The target is a peptidylprolyl isomerase from Flavobacterium.

Target sequence: MKKILLLFVLFLGFSINASAQEINIEKGLNRTEMLKGVEEVATFLKIDANLKNAFTQLVDMRLEALSNAATTEEKKKINEKFNRKVLSGLTEAQRVQLKNNKAMYKKVIVE

Starting minibinder sequence: SEDERMFAKNLAAFIDSTNRFIETLENFKGAKSEEELKSLSIDIAVDGTLAIAYGNAVIDELRAEHGGFLN

All structures and effects described here are predictions, and none rests on a binding measurement.

The first variant carries A45->L, D47->L and Y54->N, all in binder helix 2, and is predicted to bind much more weakly than its parent, the starting design. In the parent, A45 rests against target M61, D47 forms a salt bridge with target K85, and Y54 lies against target L51 and G89, hydrogen bonding to the G89 backbone. The variant cannot be placed reliably on the target. Losing the charge and the aromatic ring may both matter, but their effects cannot be separated.

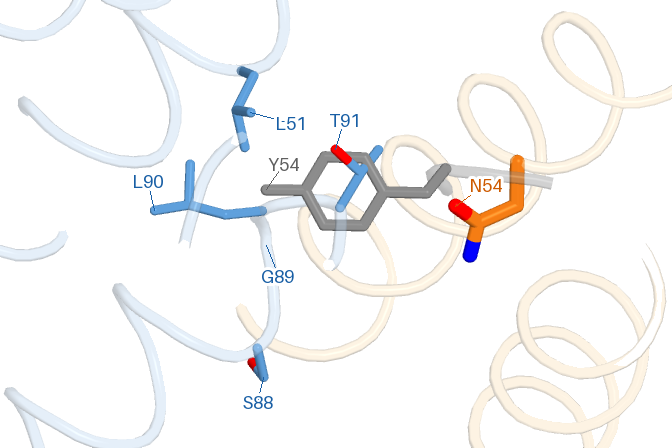
Binder Y54->N near target L51, S88, G89, L90 and T91, with the old side chain in gray, the new one in orange and target residues in blue. Here and below, any dashes link polar atoms that lie close in one sampled model; a bond that most other predictions lack is treated as absent in the text.

Introducing V46->L, A53->L and A57->L into helix 2 also gives much weaker predicted binding. Parent V46 sits among target L58, F82 and K85, while A53 meets target N50 and A57 grazes target D48 and N50. No dependable binding mode emerges, possibly because three larger side chains hold the helix away from the target.

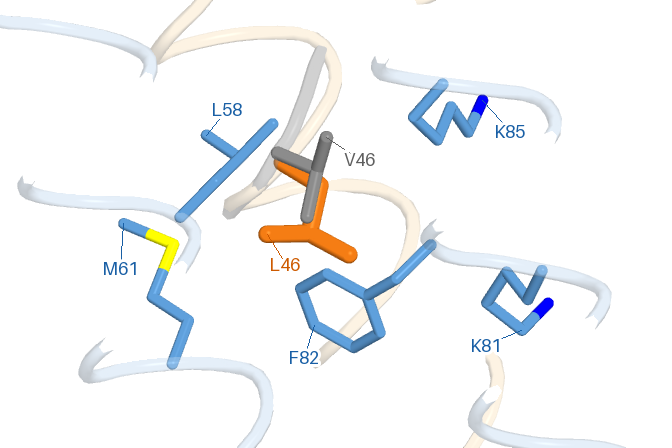
Binder V46->L, overlaid on the parent's pose, with target L58, M61, K81, F82 and K85.

With D47->E alone, the design is predicted to bind about as tightly as the parent. Glutamate keeps the salt bridge to target K85, and its longer side chain also lies against that lysine. Either acid appears to serve here, and the starting design remains the parent.

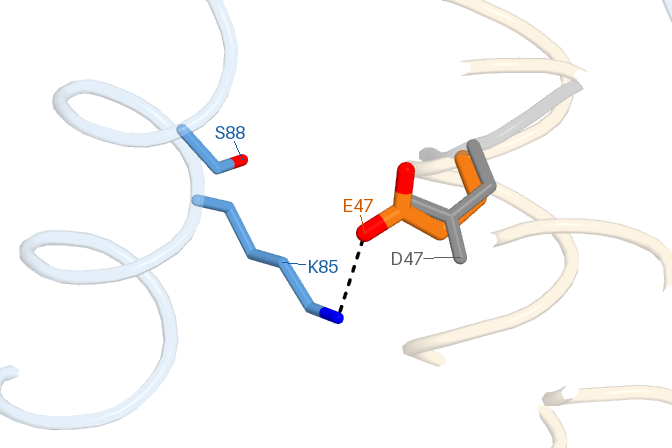
Binder D47->E beside target K85 and S88, with the parent overlaid on the variant's pose.

The single substitution V46->L yields a variant predicted to bind more weakly. Leucine keeps valine's contacts with target L58, F82 and K85 and also reaches M61 and K81. Elsewhere, binder K38 gains a salt bridge to target E74, but binder T49 loses target M61 and binder A53 loses target N50. Extra bulk at position 46 may therefore add local contacts while unseating the helix farther along.

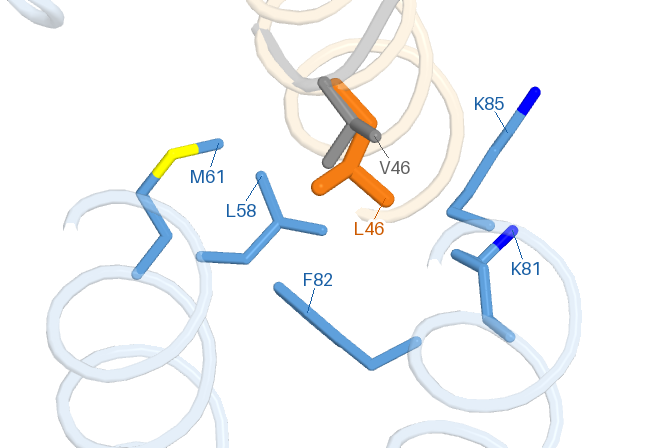
Binder V46->L among target L58, M61, K81, F82 and K85, shown in the variant's pose.

A variant combining N10->H and R20->K in helix 1 with V46->A in helix 2 is predicted to bind more tightly and becomes the parent. Position 10 has no stable target contact before or after, and position 20 only brushes target S88. A46 retains target K85 but gives up L58 and F82. Binder L50 now reaches target K85, while binder T49 and Y54 lose their packing against target L58 and G89, respectively. A smaller residue at 46 may let the helix settle better, although its contribution is not isolated.

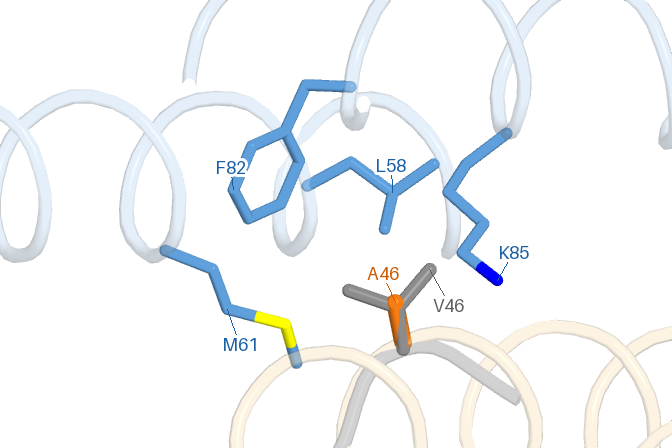
Binder V46->A with target L58, M61, F82 and K85.

On this new parent, D47->L, T49->S and A57->V together weaken predicted binding greatly. In parent helix 2, D47 pairs with target K85, T49 contacts target A54, Q57 and M61, and A57 lies at the edge of the interface. The modelled complex is too uncertain to assign new contacts. Leucine cannot form the salt bridge and serine lacks threonine's methyl group, so either change could contribute.

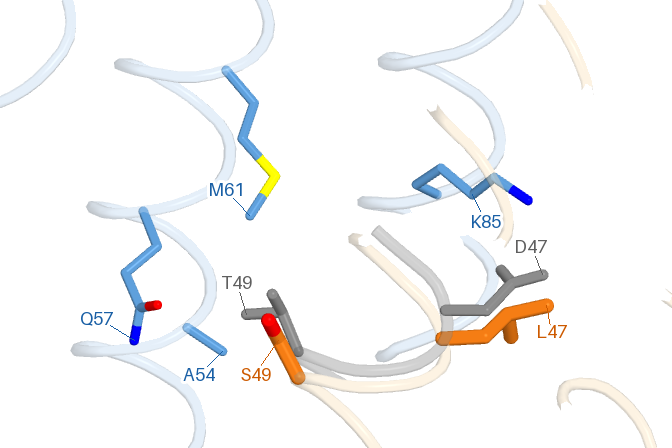
Binder T49->S and D47->L, overlaid on the parent's pose, with target A54, Q57, M61 and K85.

The helix 2 variant with E35->R, A53->I and A57->L is predicted to bind much more weakly. Parent E35 lies near the like charge of target E74, which arginine should in principle suit, but no reliable pose is obtained. As in the earlier variant that enlarges both alanines, bulky hydrophobic groups may fit poorly beside the polar target residues D48 and N50.

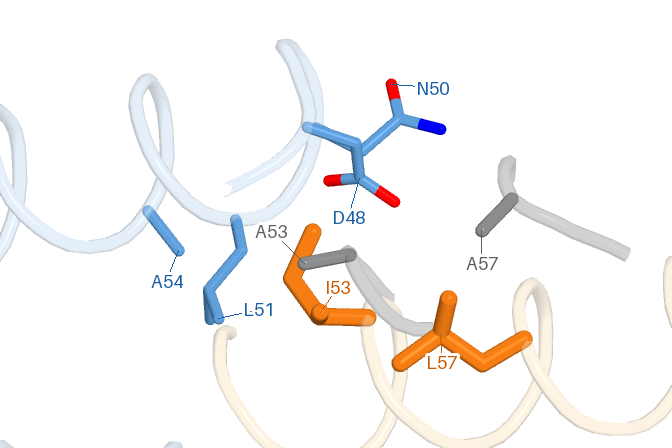
Binder A53->I and A57->L near target D48, N50, L51 and A54.

E2->M, at the start of helix 1, gives tighter predicted binding and is carried forward. Neither glutamate nor methionine contacts the target steadily at this stage, although binder Y54 regains its packing against target G89. The effect may be indirect, and the contacts do not establish its cause.

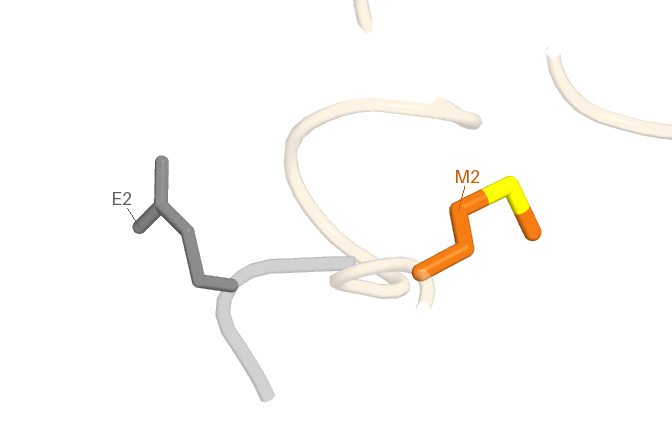
Binder E2->M in the variant's pose, with no target residue close enough to draw.

When D43->E, A46->Y and A57->I are made together in helix 2, the design is predicted to bind much more weakly. Parent D43 forms salt bridges with target K81 and K85, A46 rests against the same K85, and A57 only skims target D48 and N50. The variant has no well-defined placement. Crowding by tyrosine would agree with the result for V46->L, although the other two substitutions may share responsibility.

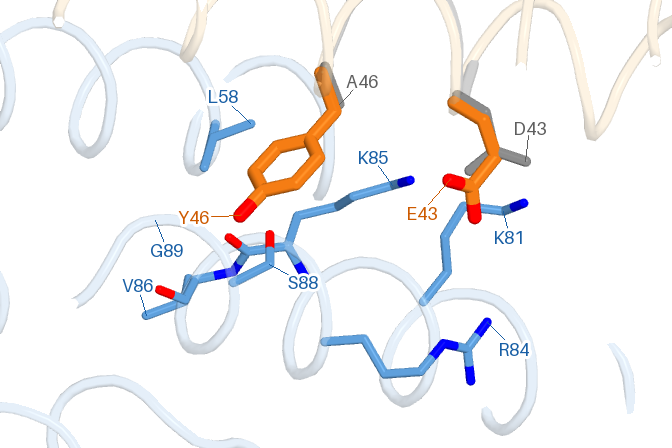
Binder A46->Y and D43->E, overlaid on the parent's pose, with target residues including L58, K81, K85 and S88.

Much weaker binding is also predicted for the combination of L25->A in helix 1, A31->P in helix 2 and N71->A in the terminal loop. None of these positions holds a target contact before or after, yet binder A45 loses target M61. Proline can disrupt a helix and removing a leucine can loosen the binder's own packing, so damage to the fold is a plausible cause.

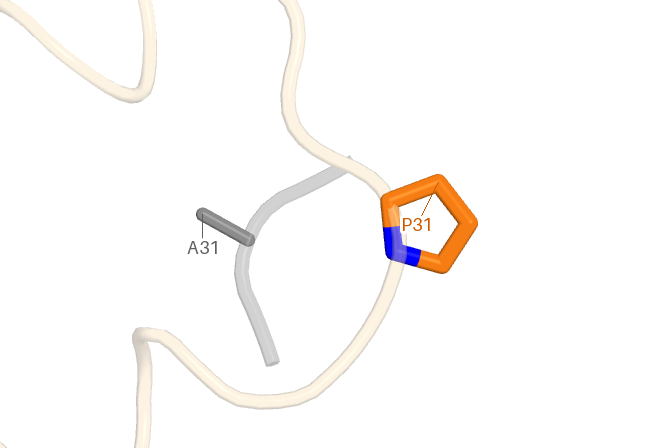
Binder A31->P in the variant's pose, with no target residue within drawing range.

The variant bearing K20->R and E23->D in helix 1 and E35->K in helix 2 is predicted to bind much more weakly. Position 20 still grazes target S88 and position 23 stays off the interface, while K35 forms a salt bridge with target E74 where parent E35 has no stable contact. The binder shifts, bringing its M6 and K9 against target T91. Binder I42 trades target K81 and F82 for M61, and binder S39 loses its hydrogen bond to target K81. These losses, or aspartate's low helix propensity, may outweigh the new charge pair.

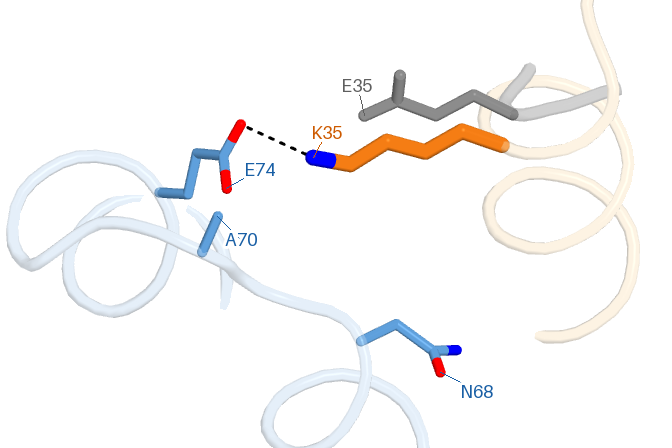
Binder E35->K with target N68, A70 and E74, shown in the variant's pose.

Combining H10->S in helix 1 with I42->F and N56->S in helix 2 sharply weakens predicted binding. Position 10 loses a marginal contact with target D48, and position 56 stays against target N50. Whereas I42 lies against target K81 and F82, phenylalanine meets target E64 and A65. In the shifted complex, binder Y54 loses target L51 and binder E35 approaches the like charge of target E74. The ring may be too large for isoleucine's site, but it is not tested alone.

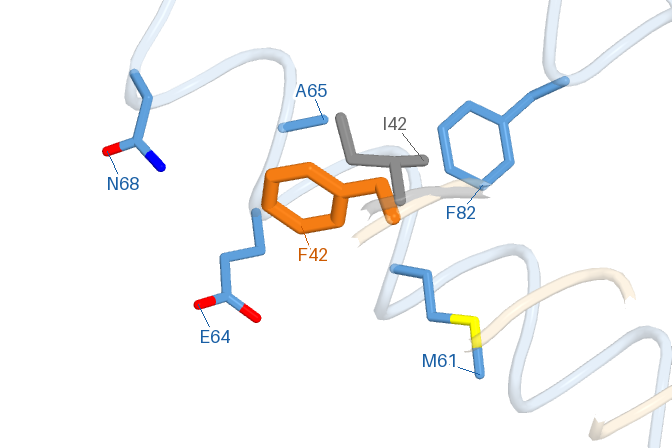
Binder I42->F with target M61, E64, A65, N68 and F82, shown in the variant's pose.

With only L25->A, the binder is predicted to bind more weakly. Neither residue at this helix 1 position contacts the target steadily, yet the pose changes, suggesting that leucine supports the structure behind the binding face. The loss is smaller than when A31->P and N71->A accompany it, so one or both of those probably add harm.

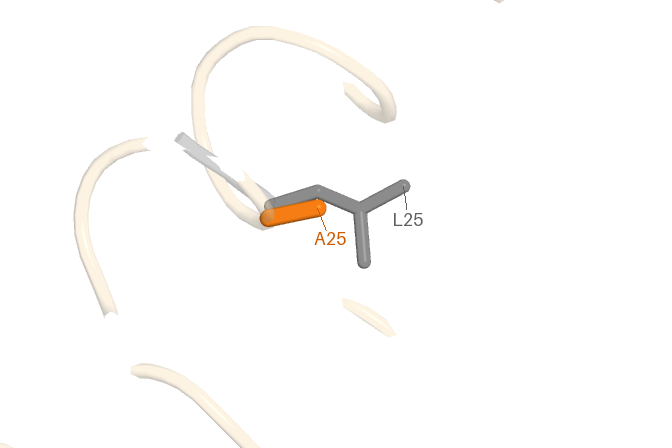
Binder L25->A in the variant's pose, with no target residue near enough to show.

The helix 2 substitutions I42->M, L50->H and Y54->T produce a variant predicted to bind much more weakly. In the parent, I42 contacts target K81 and F82, L50 covers target F55, L58 and K85, and Y54 spans target L51 and G89. The variant's position on the target is unresolved. Histidine brings polarity to a largely hydrophobic patch and threonine lacks tyrosine's reach, which together could explain the result.

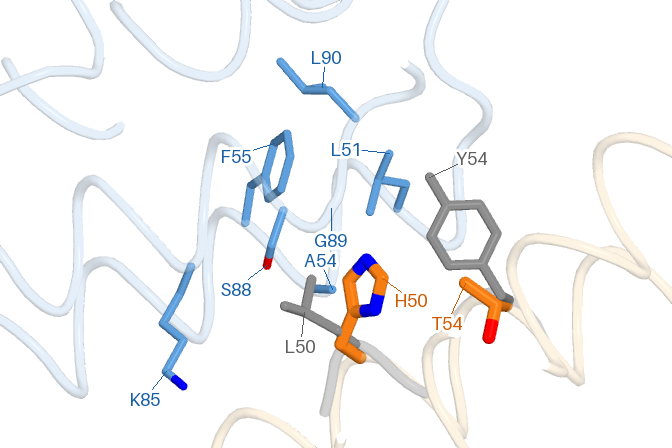
Binder L50->H and Y54->T, overlaid on the parent's pose, with target residues including L51, F55, K85 and G89.

For A46->G, D47->E and Y54->F, again in helix 2, the prediction is much weaker binding. Glycine replaces alanine's packing against target K85 with only glancing contacts, while E47 keeps the salt bridge. F54 still touches target G89 but loses target L51 and, lacking a hydroxyl, the backbone hydrogen bond. Binder T49 loses target M61, and binder K38 gains a salt bridge to target E74. Since D47->E alone is neutral in the starting design, glycine's flexibility and the missing hydroxyl are the likelier causes.

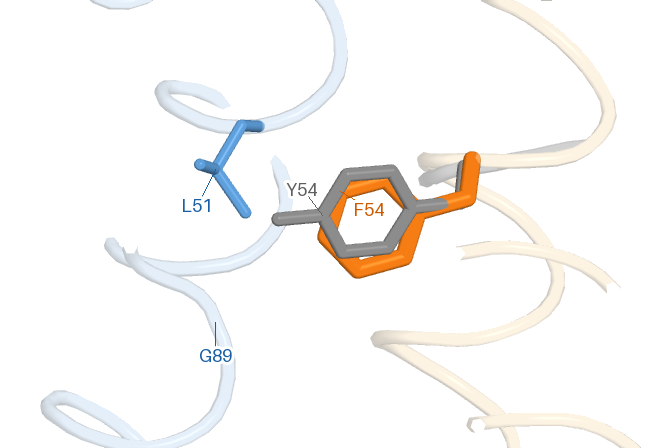
Binder Y54->F beside target L51 and G89, shown in the variant's pose.

A variant with E26->R in helix 1 and E35->K and G55->A in helix 2 is predicted to bind more tightly, and all three substitutions are kept. K35 gains a salt bridge to target E74, whereas positions 26 and 55 remain without stable target contacts. The binder moves so that its M6 meets target G89 and its K9 lies against target S88, hydrogen bonding to that backbone. Binder I42 loses target K81, and binder T49 loses target M61. The same salt bridge occurs in an earlier variant predicted to bind much more weakly, so the accompanying substitutions appear to matter, perhaps through alanine stabilizing the helix.

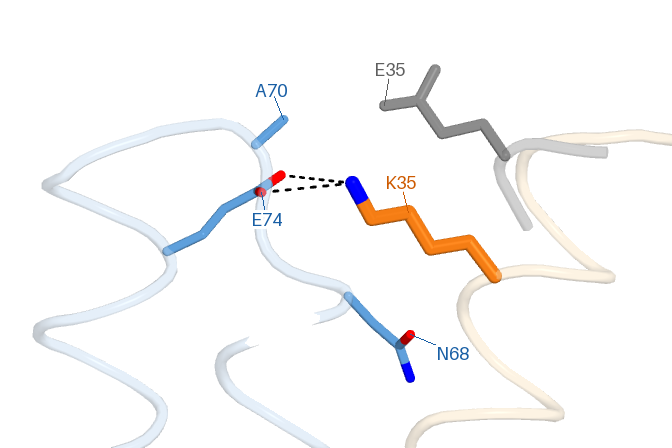
Binder E35->K near target N68, A70 and E74, with the parent overlaid on the variant's pose.

This variant is the best overall. It differs from the starting design by E2->M, N10->H, R20->K, E26->R, E35->K, V46->A and G55->A, and is predicted to bind much more tightly than that design, through a confidently modelled interface.

Final minibinder sequence: SMDERMFAKHLAAFIDSTNKFIETLRNFKGAKSEKELKSLSIDIAADGTLAIAYANAVIDELRAEHGGFLN

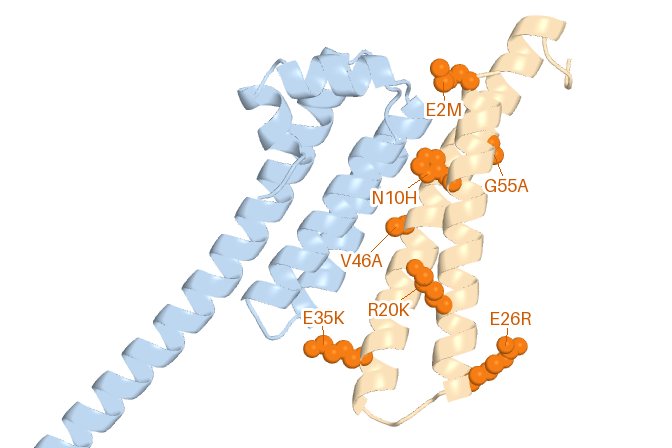
The whole final complex, with the target in pale blue, the binder in pale orange and side chains that differ from the start as orange spheres.

The predictions favor a binder whose helix 2 carries most of the interface. Its hydrophobic anchors are isoleucine at 42, against target M61, E64, A65 and F82, and leucine at 50, against target F55, L58 and K85. Tyrosine at 54 supplies both a ring for target L51 and a hydroxyl for the target G89 backbone. Small residues are favored around these anchors, with alanine at 45, 46, 53 and 57 and threonine at 49. Acids at 43 and 47 pair with target K81 and K85, and lysine at 35 complements target E74, although that pair does not ensure a gain. Binder N56 and D60 offer polar partners to target N50, while M2, M6, K9 and H10 of helix 1 cover target S88, G89 and T91.

The predictions argue most directly against leucine at binder position 46 and against trimming binder L25, even though it lies off the interface. With less certainty, because the substitutions come in groups, they also disfavor bulky residues at 53 and 57, phenylalanine at 42, glycine or tyrosine at 46, loss of the acid at 47, a polar residue at 50, replacement of Y54 and proline in helix 2.